The target was the retrotransposon gag domain-containing protein of Smittium simulii, with the sequence: MNTEHLGDGTDIDKPEIWIKKFEKLAGMNKWSDQETSDVFEFLMSGRAGEWYSNKAKMVEWTSIKKEFLAQFSA

The starting antibody Fv, numbered sequentially along each chain, was: VH: EVQLQQSGPELEKPGASVKISCKASGYDFTSRVMNWVKQSNGKSLEWIGNIFVSINLTSYNQKFKGRATLTVDKSSSTAYMQLKSLTSEDSAVYYCARRRRRSRGMDYWGQGTTLTVSS VL: DIQMTQSPASLSASVGETVTITCRASKNIGELLAWYQQKQGKSPQLLVYNTDDLAEGVPSRFSGSGSGTQFSLKINSLQPEDFGSYYCQHGFNRLLTFGGGTKLEIK

Modelled complex:
């Protein structure tokens, strides 16, 4: 599965919808939690990338997802 | 043991192109990110770009965008960096380097490939 | 664009001394900063990632610290094998940039 249709976390109007699309992609590619986190981190740019620069020590996907949504869902 | 084995030295003329290879072993090549780094005069390090192998997605340093192309051959676990329109300023040692998980650091490096561009 | 200023450019010290190398970013880059050692004729080797985490096999005499715009690599009780060049590198916002390097010479 190609990630070109997702965009990055800085261009989405609704981060919950972006996360749902991302998790669907992860499921279709059968990514482990490790792989899911790795791809998520690679895609982060702009404001989401700046946010992630202070969260680099997070390792579990559920923690990363929770923090992302807390930060960008308003 | 992780190893990154790069192709040998290159001698080229201005205006030519070069393609440097980096064969990976000892880990799951497709699940990781490969970086390329230029070292000039044995001191200055410059990041060229990287490629996330499994999703075939690249990022480039703007200085090299349009001249550098990063590709992979998954079946041979080999990454490639092509640099075109060479000038004498491209004379350098070029490294492939694997990105460490949970980091933007590079935990394993190839031995380097020396490129000499001269008239 | 984020500029990385690494200092000093060169440093001489004796075995057993403690030295500190600094790296300053032109804007807040968070904690995604790494340090490398490069011995003459060899590839760089990762020492520290994410500001203060030691890479596997790196002696505990190496330590990283800092946050935001100012970062340091400290080497306690220098050993002869610590001679070489040191580089900082950030990974802010999908882009990677190296500092200018510090050449450490052992007396």
């Amino acid at each position: 599965m190609n990630t070109e249709h997702l965009g990055d976390g800085t261009d989405i109007d609704k981060p919950e919808i972006w996360i749902k699309k991302f998790e669907k992609l992860a499921g279709m590619n059968k990514w482990s939690d490790q792989e899911t986190s790795d791809v998520f981190e690679f895609l982060m740019s702009g404001r989401a990338g700046e946010w992630y620069s202070n969260k680099a020590k997070m390792v579990e996907w559920t923690s990363i997802k929770k923090e992302f949504l807390a930060q960008f869902s308003a | 043991e992780v190893q990154l084995q790069q192709s040998g030295p290159e001698l080229e003329k201005p205006g030519a192109s070069v393609k440097i290879s980096c064969k990976a072993s000892g880990y799951d090549f497709t699940s990781r990110v490969m970086n390329w780094v230029k070292q000039s005069n044995g001191k200055s390090l410059e990041w060229i770009g990287n490629i996330f192998v499994s999703i075939n997605l690249t990022s480039y340093n703007q200085k090299f965008k349009g001249r550098a192309t990063l590709t992979v051959d998954k079946s041979s676990s080999t990454a490639y960096m092509q640099l075109k329109s060479l000038t004498s300023e491209d004379s350098a040692v070029y490294y492939c380097a694997r990105r460490r998980r949970r980091s933007r650091g590079m935990d394993y490096w190839g031995q380097g490939t020396t490129l000499t561009v001269s008239s | 664009d984020i500029q990385m200023t690494q200092s000093p450019a060169s440093l001489s010290a004796s075995v057993g001394e403690t030295v500190t190398i600094t790296c300053r970013a032109s804007k807040n880059i968070g904690e995604l900063l790494a340090w490398y050692q490069q011995k003459q004729g060899k590839s760089p080797q990762l020492l520290v990632y994410n500001t203060d985490d030691l890479a596997e096999g790196v002696p505990s005499r190496f330590s990283g610290s800092g946050s935001g715009t100012q970062f340091s690599l400290k080497i306690n009780s220098l050993q002869p094998e610590d001679f070489g060049s040191y580089y900082c590198q950030h990974g802010f916002n999908r882009l990677l940039t190296f500092g200018g390097g510090t050449k450490l010479e052992i007396k």

All structures and binding effects described here were predicted by computation, and none was measured experimentally.

The first variant combined heavy-chain N50V in CDR-H2 with light-chain E31N in CDR-L1, and predicted affinity fell. V50 still lay against target F42, but N31 only grazed the target, whereas E31 had made a backbone hydrogen bond with S53 and contacted N54, A56 and K57. This loosening may have contributed, although the substitutions were not tested separately. The starting design remained the reference.

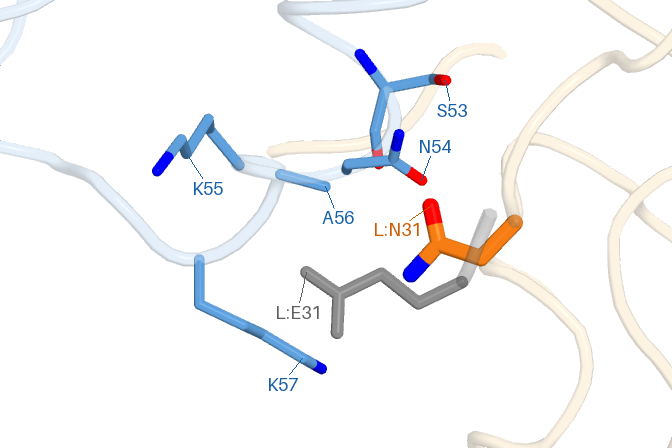
Light-chain E31N beside target S53 to K57, with the old side chain gray, the new one orange and target residues blue. Each close-up shows one of several predicted models, with close polar atoms joined by dashes; some don't hold up in repeat predictions, and the text doesn't count them.

Heavy-chain I55Q in CDR-H2 and R99G in CDR-H3 together gave a predicted loss. Position 55 exchanged its contact with target T3 for one with V39, while glycine gave up the arginine's marginal contacts with target D38, E41 and F42. Either a polar amide against valine or the removal of positive charge near two carboxylates could have been costly.

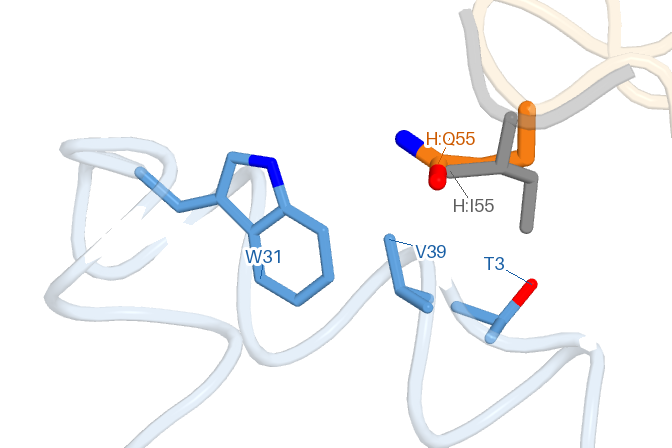
Heavy-chain I55Q with target T3, W31 and V39.

Predicted affinity fell sharply with light-chain N50D in CDR-L2 and F92T in CDR-L3. Position 50 stayed at the fringe of target A56 and K57, but threonine lost the phenyl ring's packing against target E50 and S53. Light-chain E31 also lost its backbone bond to S53, suggesting that the ring had helped to seat CDR-L1.

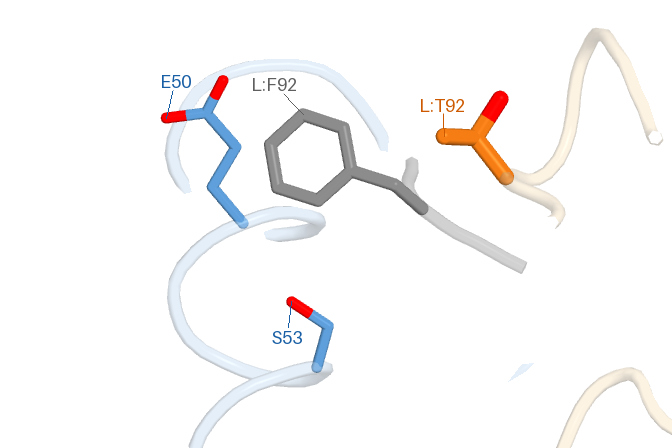
Light-chain F92T with target E50 and S53.

Three adjacent light-chain substitutions in CDR-L1, I29V, G30F and E31L, produced a large predicted loss. F30 reached target E50, but neither V29 nor L31 held a stable contact, and position 31 let go of target S53, N54, A56 and K57. Replacing glycine with a bulky residue may have reshaped the loop.

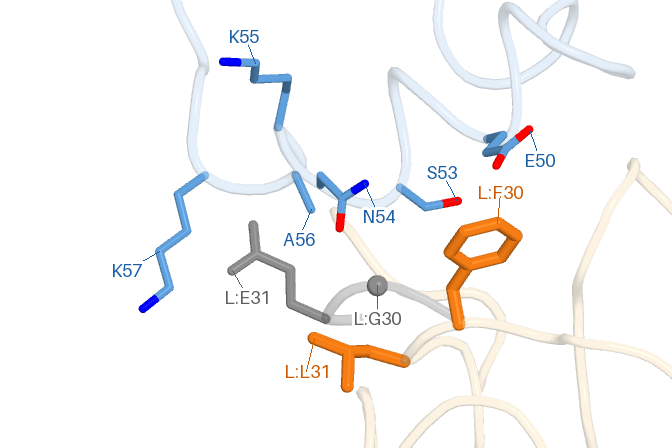
Light-chain E31L and G30F with target E50 and S53 to K57.

Heavy-chain S54L, alone in CDR-H2, brought a predicted gain. Serine had made no lasting contact, whereas leucine rested against target M1, W31 and E35, probably burying nonpolar surface that the smaller side chain could not reach. This variant became the reference.

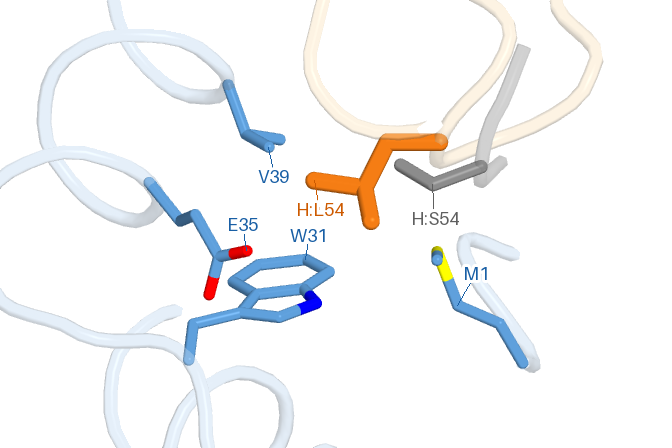
Heavy-chain S54L with target M1, W31, E35 and V39.

When heavy-chain F52H in CDR-H2 was joined by R101Y and R102N in CDR-H3, predicted affinity rose. H52 kept ring contacts with target V39 and F42 and added a hydrogen bond to D38. Both arginines' salt bridges to D38 disappeared, but Y101 lay against target Q34 and D38, N102 retained V59, and heavy-chain R99 bonded to the D38 backbone. This aspartate apparently did not need so many cationic partners. All three substitutions were carried forward.

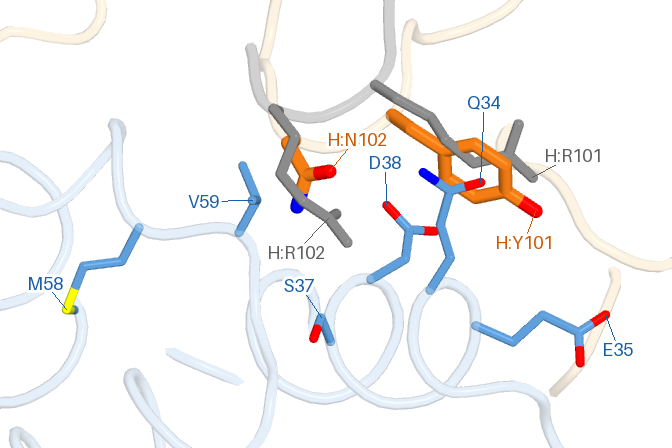
Heavy-chain R102N and R101Y with target Q34, E35, S37, D38, M58 and V59.

Heavy-chain Y101R and R104Y in CDR-H3, with light-chain N28Y in CDR-L1, caused a large predicted loss. Y104 hydrogen-bonded to target E41 but could not replace the salt bridge, and target D38 lost its contact with position 101 and its bonds to heavy-chain H52 and R99. Poorer pairing of these two acids probably outweighed the new contact between Y28 and target N54.

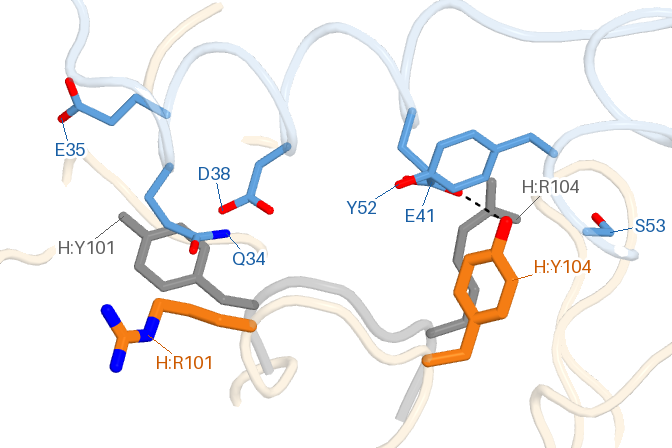
Heavy-chain R104Y and Y101R with target Q34, E35, D38, E41, Y52 and S53.

Pairing heavy-chain S31H in CDR-H1 with N50I in CDR-H2 lowered predicted affinity greatly. Both positions kept their target partners, E35 and F42 respectively, so their own contacts did not explain the result. Heavy-chain V33 did separate from F42, and L54 from E35, perhaps through crowding by the bulkier side chains.

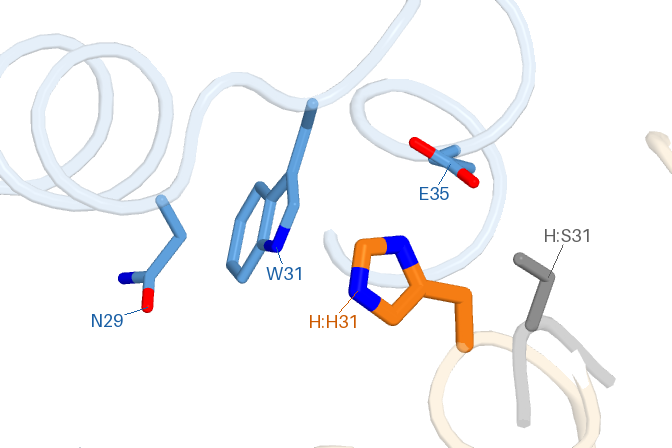
Heavy-chain S31H with target N29, W31 and E35.

Heavy-chain R99K in CDR-H3 and light-chain E31I in CDR-L1 yielded a predicted gain. Lysine preserved the salt bridges to target D38 and E41, though not the bond to the D38 backbone. I31 kept the backbone hydrogen bond with target S53 and shifted its packing from N54 to A56 and K57, whose aliphatic carbons may suit isoleucine. Neither substitution could be credited alone, and both entered the reference.

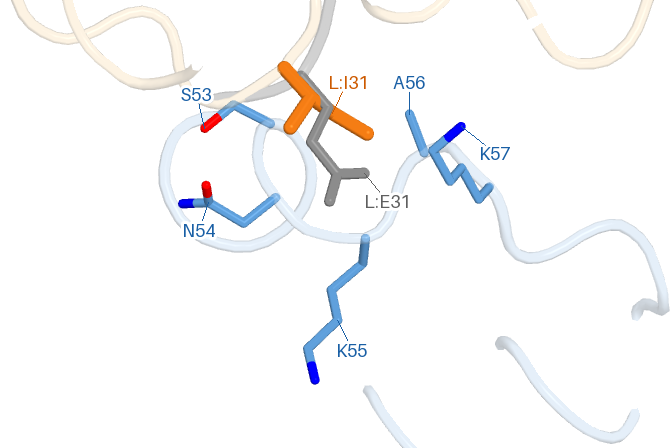
Light-chain E31I with target S53 to K57.

With heavy-chain I55G in CDR-H2, predicted affinity fell. Isoleucine had touched target M1, T3, W31 and V39, and glycine retained none of these contacts. As the only substitution in this variant, it pointed to the value of filling that largely hydrophobic patch.

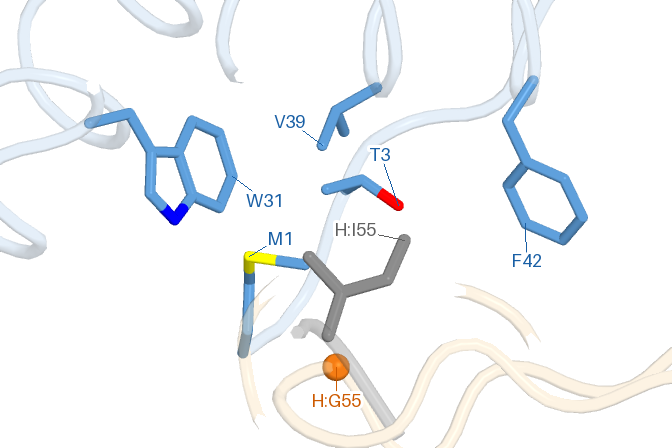
Heavy-chain I55G with target M1, T3, W31, V39 and F42.

Light-chain I31P in CDR-L1 left predicted affinity essentially unchanged and was not adopted. Proline, which lacks an amide hydrogen, lost the backbone bond to target S53 but contacted N54, K55 and K57. That bond was therefore dispensable here, possibly because light-chain N93 formed a new one with S53.

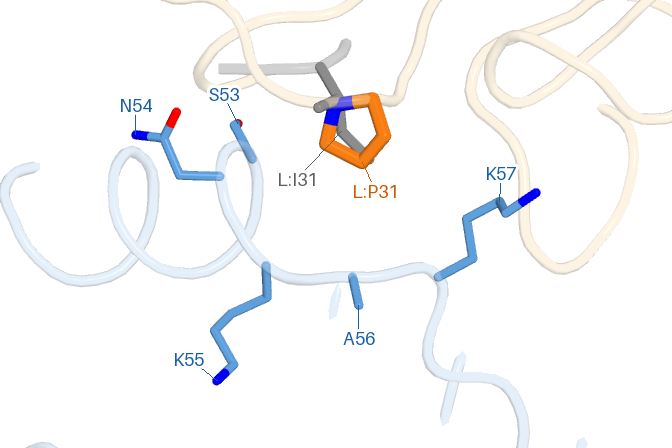
Light-chain I31P with target S53 to K57.

Heavy-chain N50S and L57I, both in CDR-H2, were together predicted to be neutral, so the reference stood. Each position kept its contact with target F42, and I57 also reached T3. A small polar residue and an aliphatic one seemed adequate replacements for their own kinds.

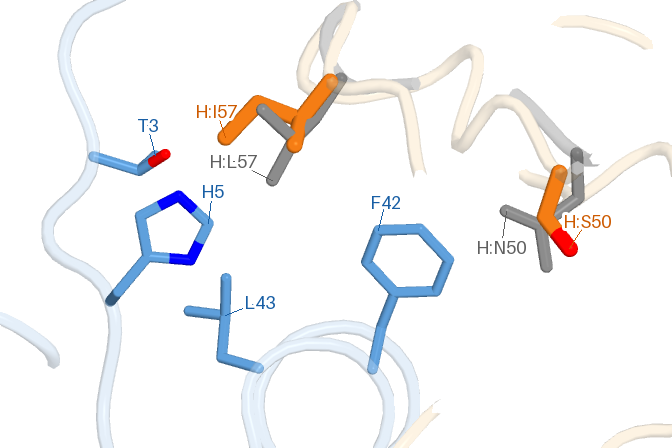
Heavy-chain L57I and N50S with target T3, H5, F42 and L43.

Light-chain R94K in CDR-L3 gave neither a predicted gain nor a loss and was set aside. Arginine had spanned target F42, L43 and M44, while lysine touched only M44, implying that the wider contact contributed little.

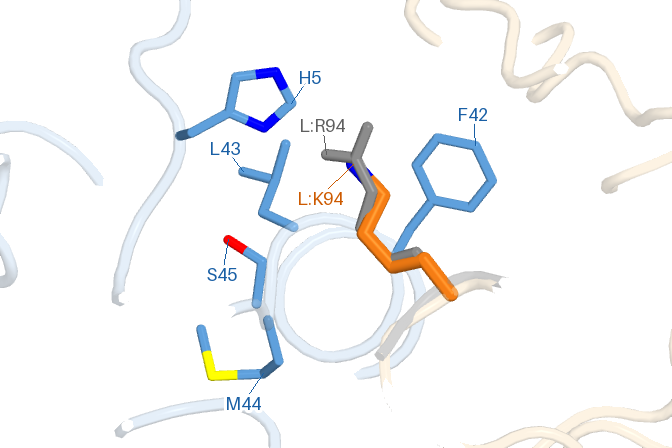
Light-chain R94K with target H5 and F42 to S45.

After heavy-chain Y101F in CDR-H3, predicted affinity held steady. Either ring lay against target Q34 and D38, so the hydroxyl appeared unimportant. The reference kept tyrosine.

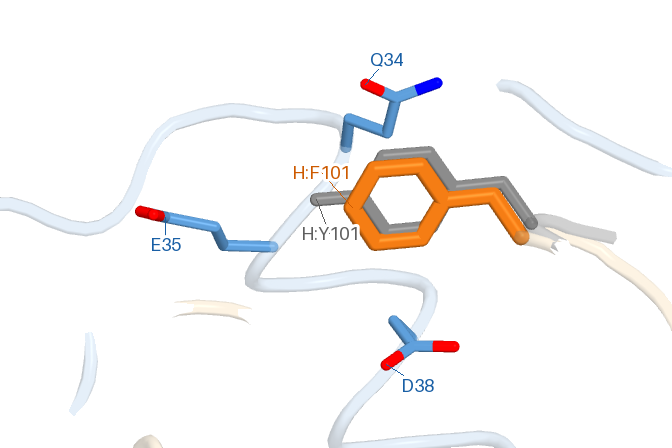
Heavy-chain Y101F with target Q34, E35 and D38.

Heavy-chain D28N in CDR-H1 made no appreciable difference to predicted affinity and was not retained. The amide removed a negative charge close to target E35 and only brushed that residue. Any repulsion had presumably been weak or screened by solvent.

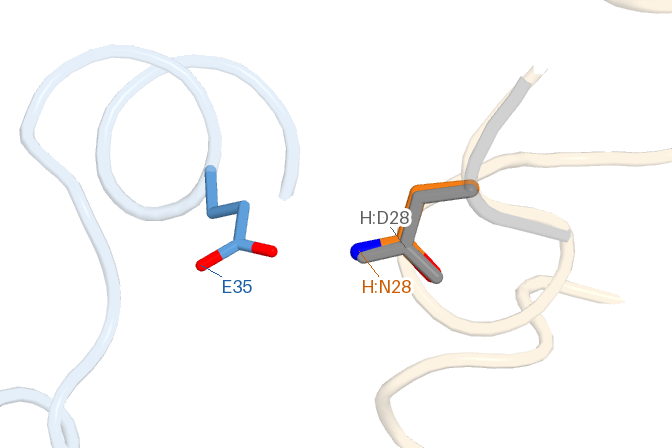
Heavy-chain D28N with target E35.

The variant carrying light-chain L32Q in CDR-L1 roughly matched the reference in predicted affinity and did not replace it. Glutamine kept the contact with target S53, added one with A56, and hydrogen-bonded to E41 and S53. The cost of stripping water from these polar groups may have cancelled the benefit.

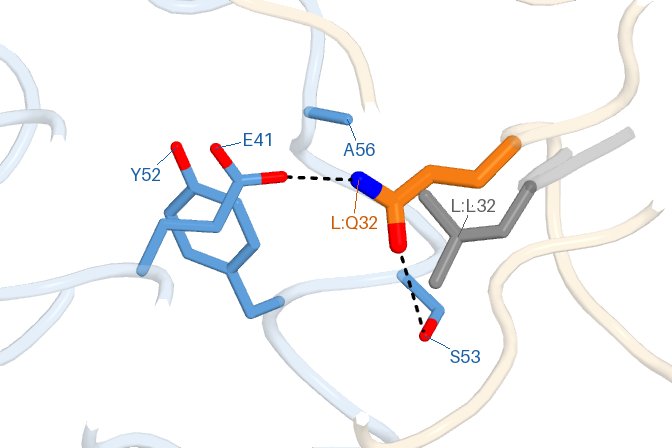
Light-chain L32Q with target E41, Y52, S53 and A56.

Heavy-chain L54T in CDR-H2 with S103D in CDR-H3 led to a predicted loss. Threonine still touched target W31 but no longer E35, and D103 lost the backbone hydrogen bond with target E41 while bringing a like charge near it. Either change could have been responsible, and a new backbone bond between heavy-chain N102 and target D38 evidently did not compensate.

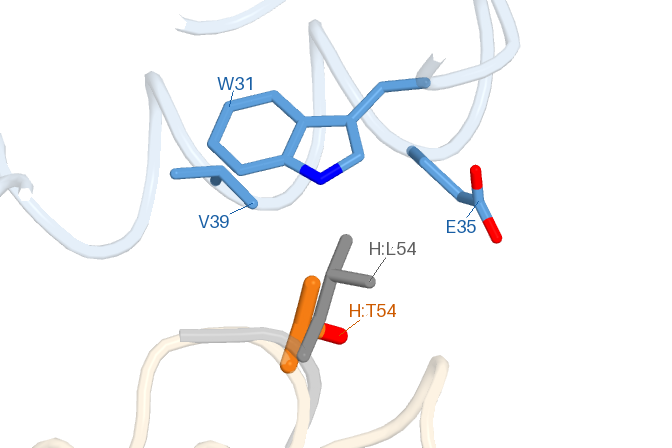
Heavy-chain L54T with target W31, E35 and V39.

Heavy-chain H52R and L57G in CDR-H2 reduced predicted affinity steeply. Despite its positive charge, R52 lost the histidine's hydrogen bond to target D38, along with the V39 contact, and kept only F42. Glycine meanwhile removed the leucine's packing against F42. The loop probably fitted this helix less well, though the share of each substitution was unresolved.

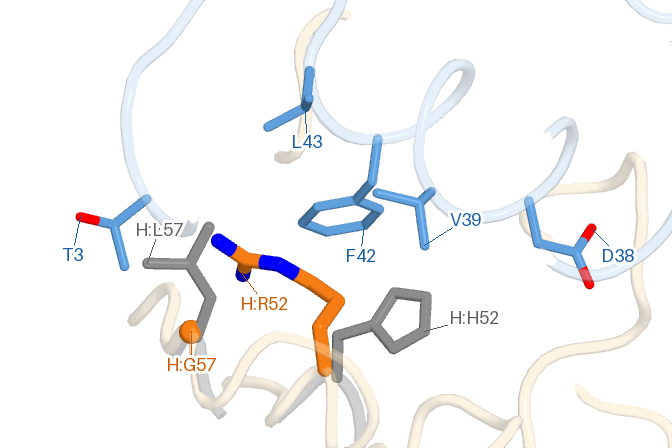
Heavy-chain H52R and L57G with target T3, D38, V39, F42 and L43.

The best design overall carried heavy-chain F52H, S54L, R99K, R101Y and R102N with light-chain E31I. It showed a large predicted gain over the start and a confidently modelled interface, and its sequence was: VH: EVQLQQSGPELEKPGASVKISCKASGYDFTSRVMNWVKQSNGKSLEWIGNIHVLINLTSYNQKFKGRATLTVDKSSSTAYMQLKSLTSEDSAVYYCARKRYNSRGMDYWGQGTTLTVSS VL: DIQMTQSPASLSASVGETVTITCRASKNIGILLAWYQQKQGKSPQLLVYNTDDLAEGVPSRFSGSGSGTQFSLKINSLQPEDFGSYYCQHGFNRLLTFGGGTKLEIK

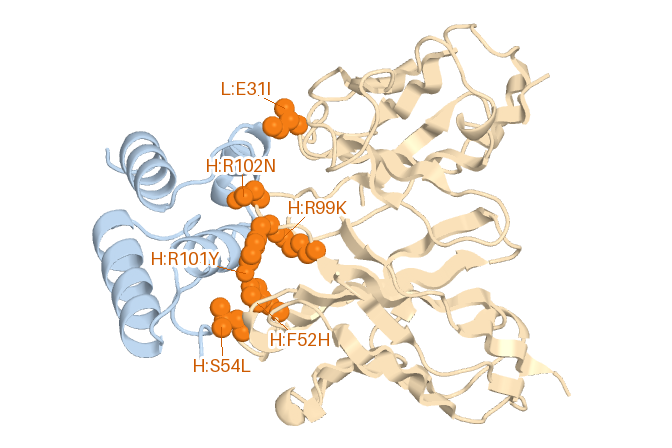
The final complex, with the target pale blue, the binder pale orange and side chains that differ from the start as orange spheres.

Taken together, the predictions favored large aliphatic residues at heavy-chain 54 and 55, against the patch around target W31, and these were the preferences best supported by single substitutions. Along the target helix bearing D38, E41 and F42, they favored a heavy chain with histidine at 52, cations at 99 and 104, an aromatic ring at 101, a small polar residue at 50 and an aliphatic one at 57. In the light chain, they favored phenylalanine at 92 and a residue at 31, such as isoleucine or proline, that stayed against the target stretch from S53 to K57.

The predictions argued against glycine at heavy-chain 55. Less certainly, because the substitutions came in combination, they also disfavored glycine at heavy-chain 57 or 99, β-branched residues at 50, arginine at 52, an acid at 103 and added bulk at light-chain 30. Additional hydrogen bonds or salt bridges did not by themselves ensure a predicted gain.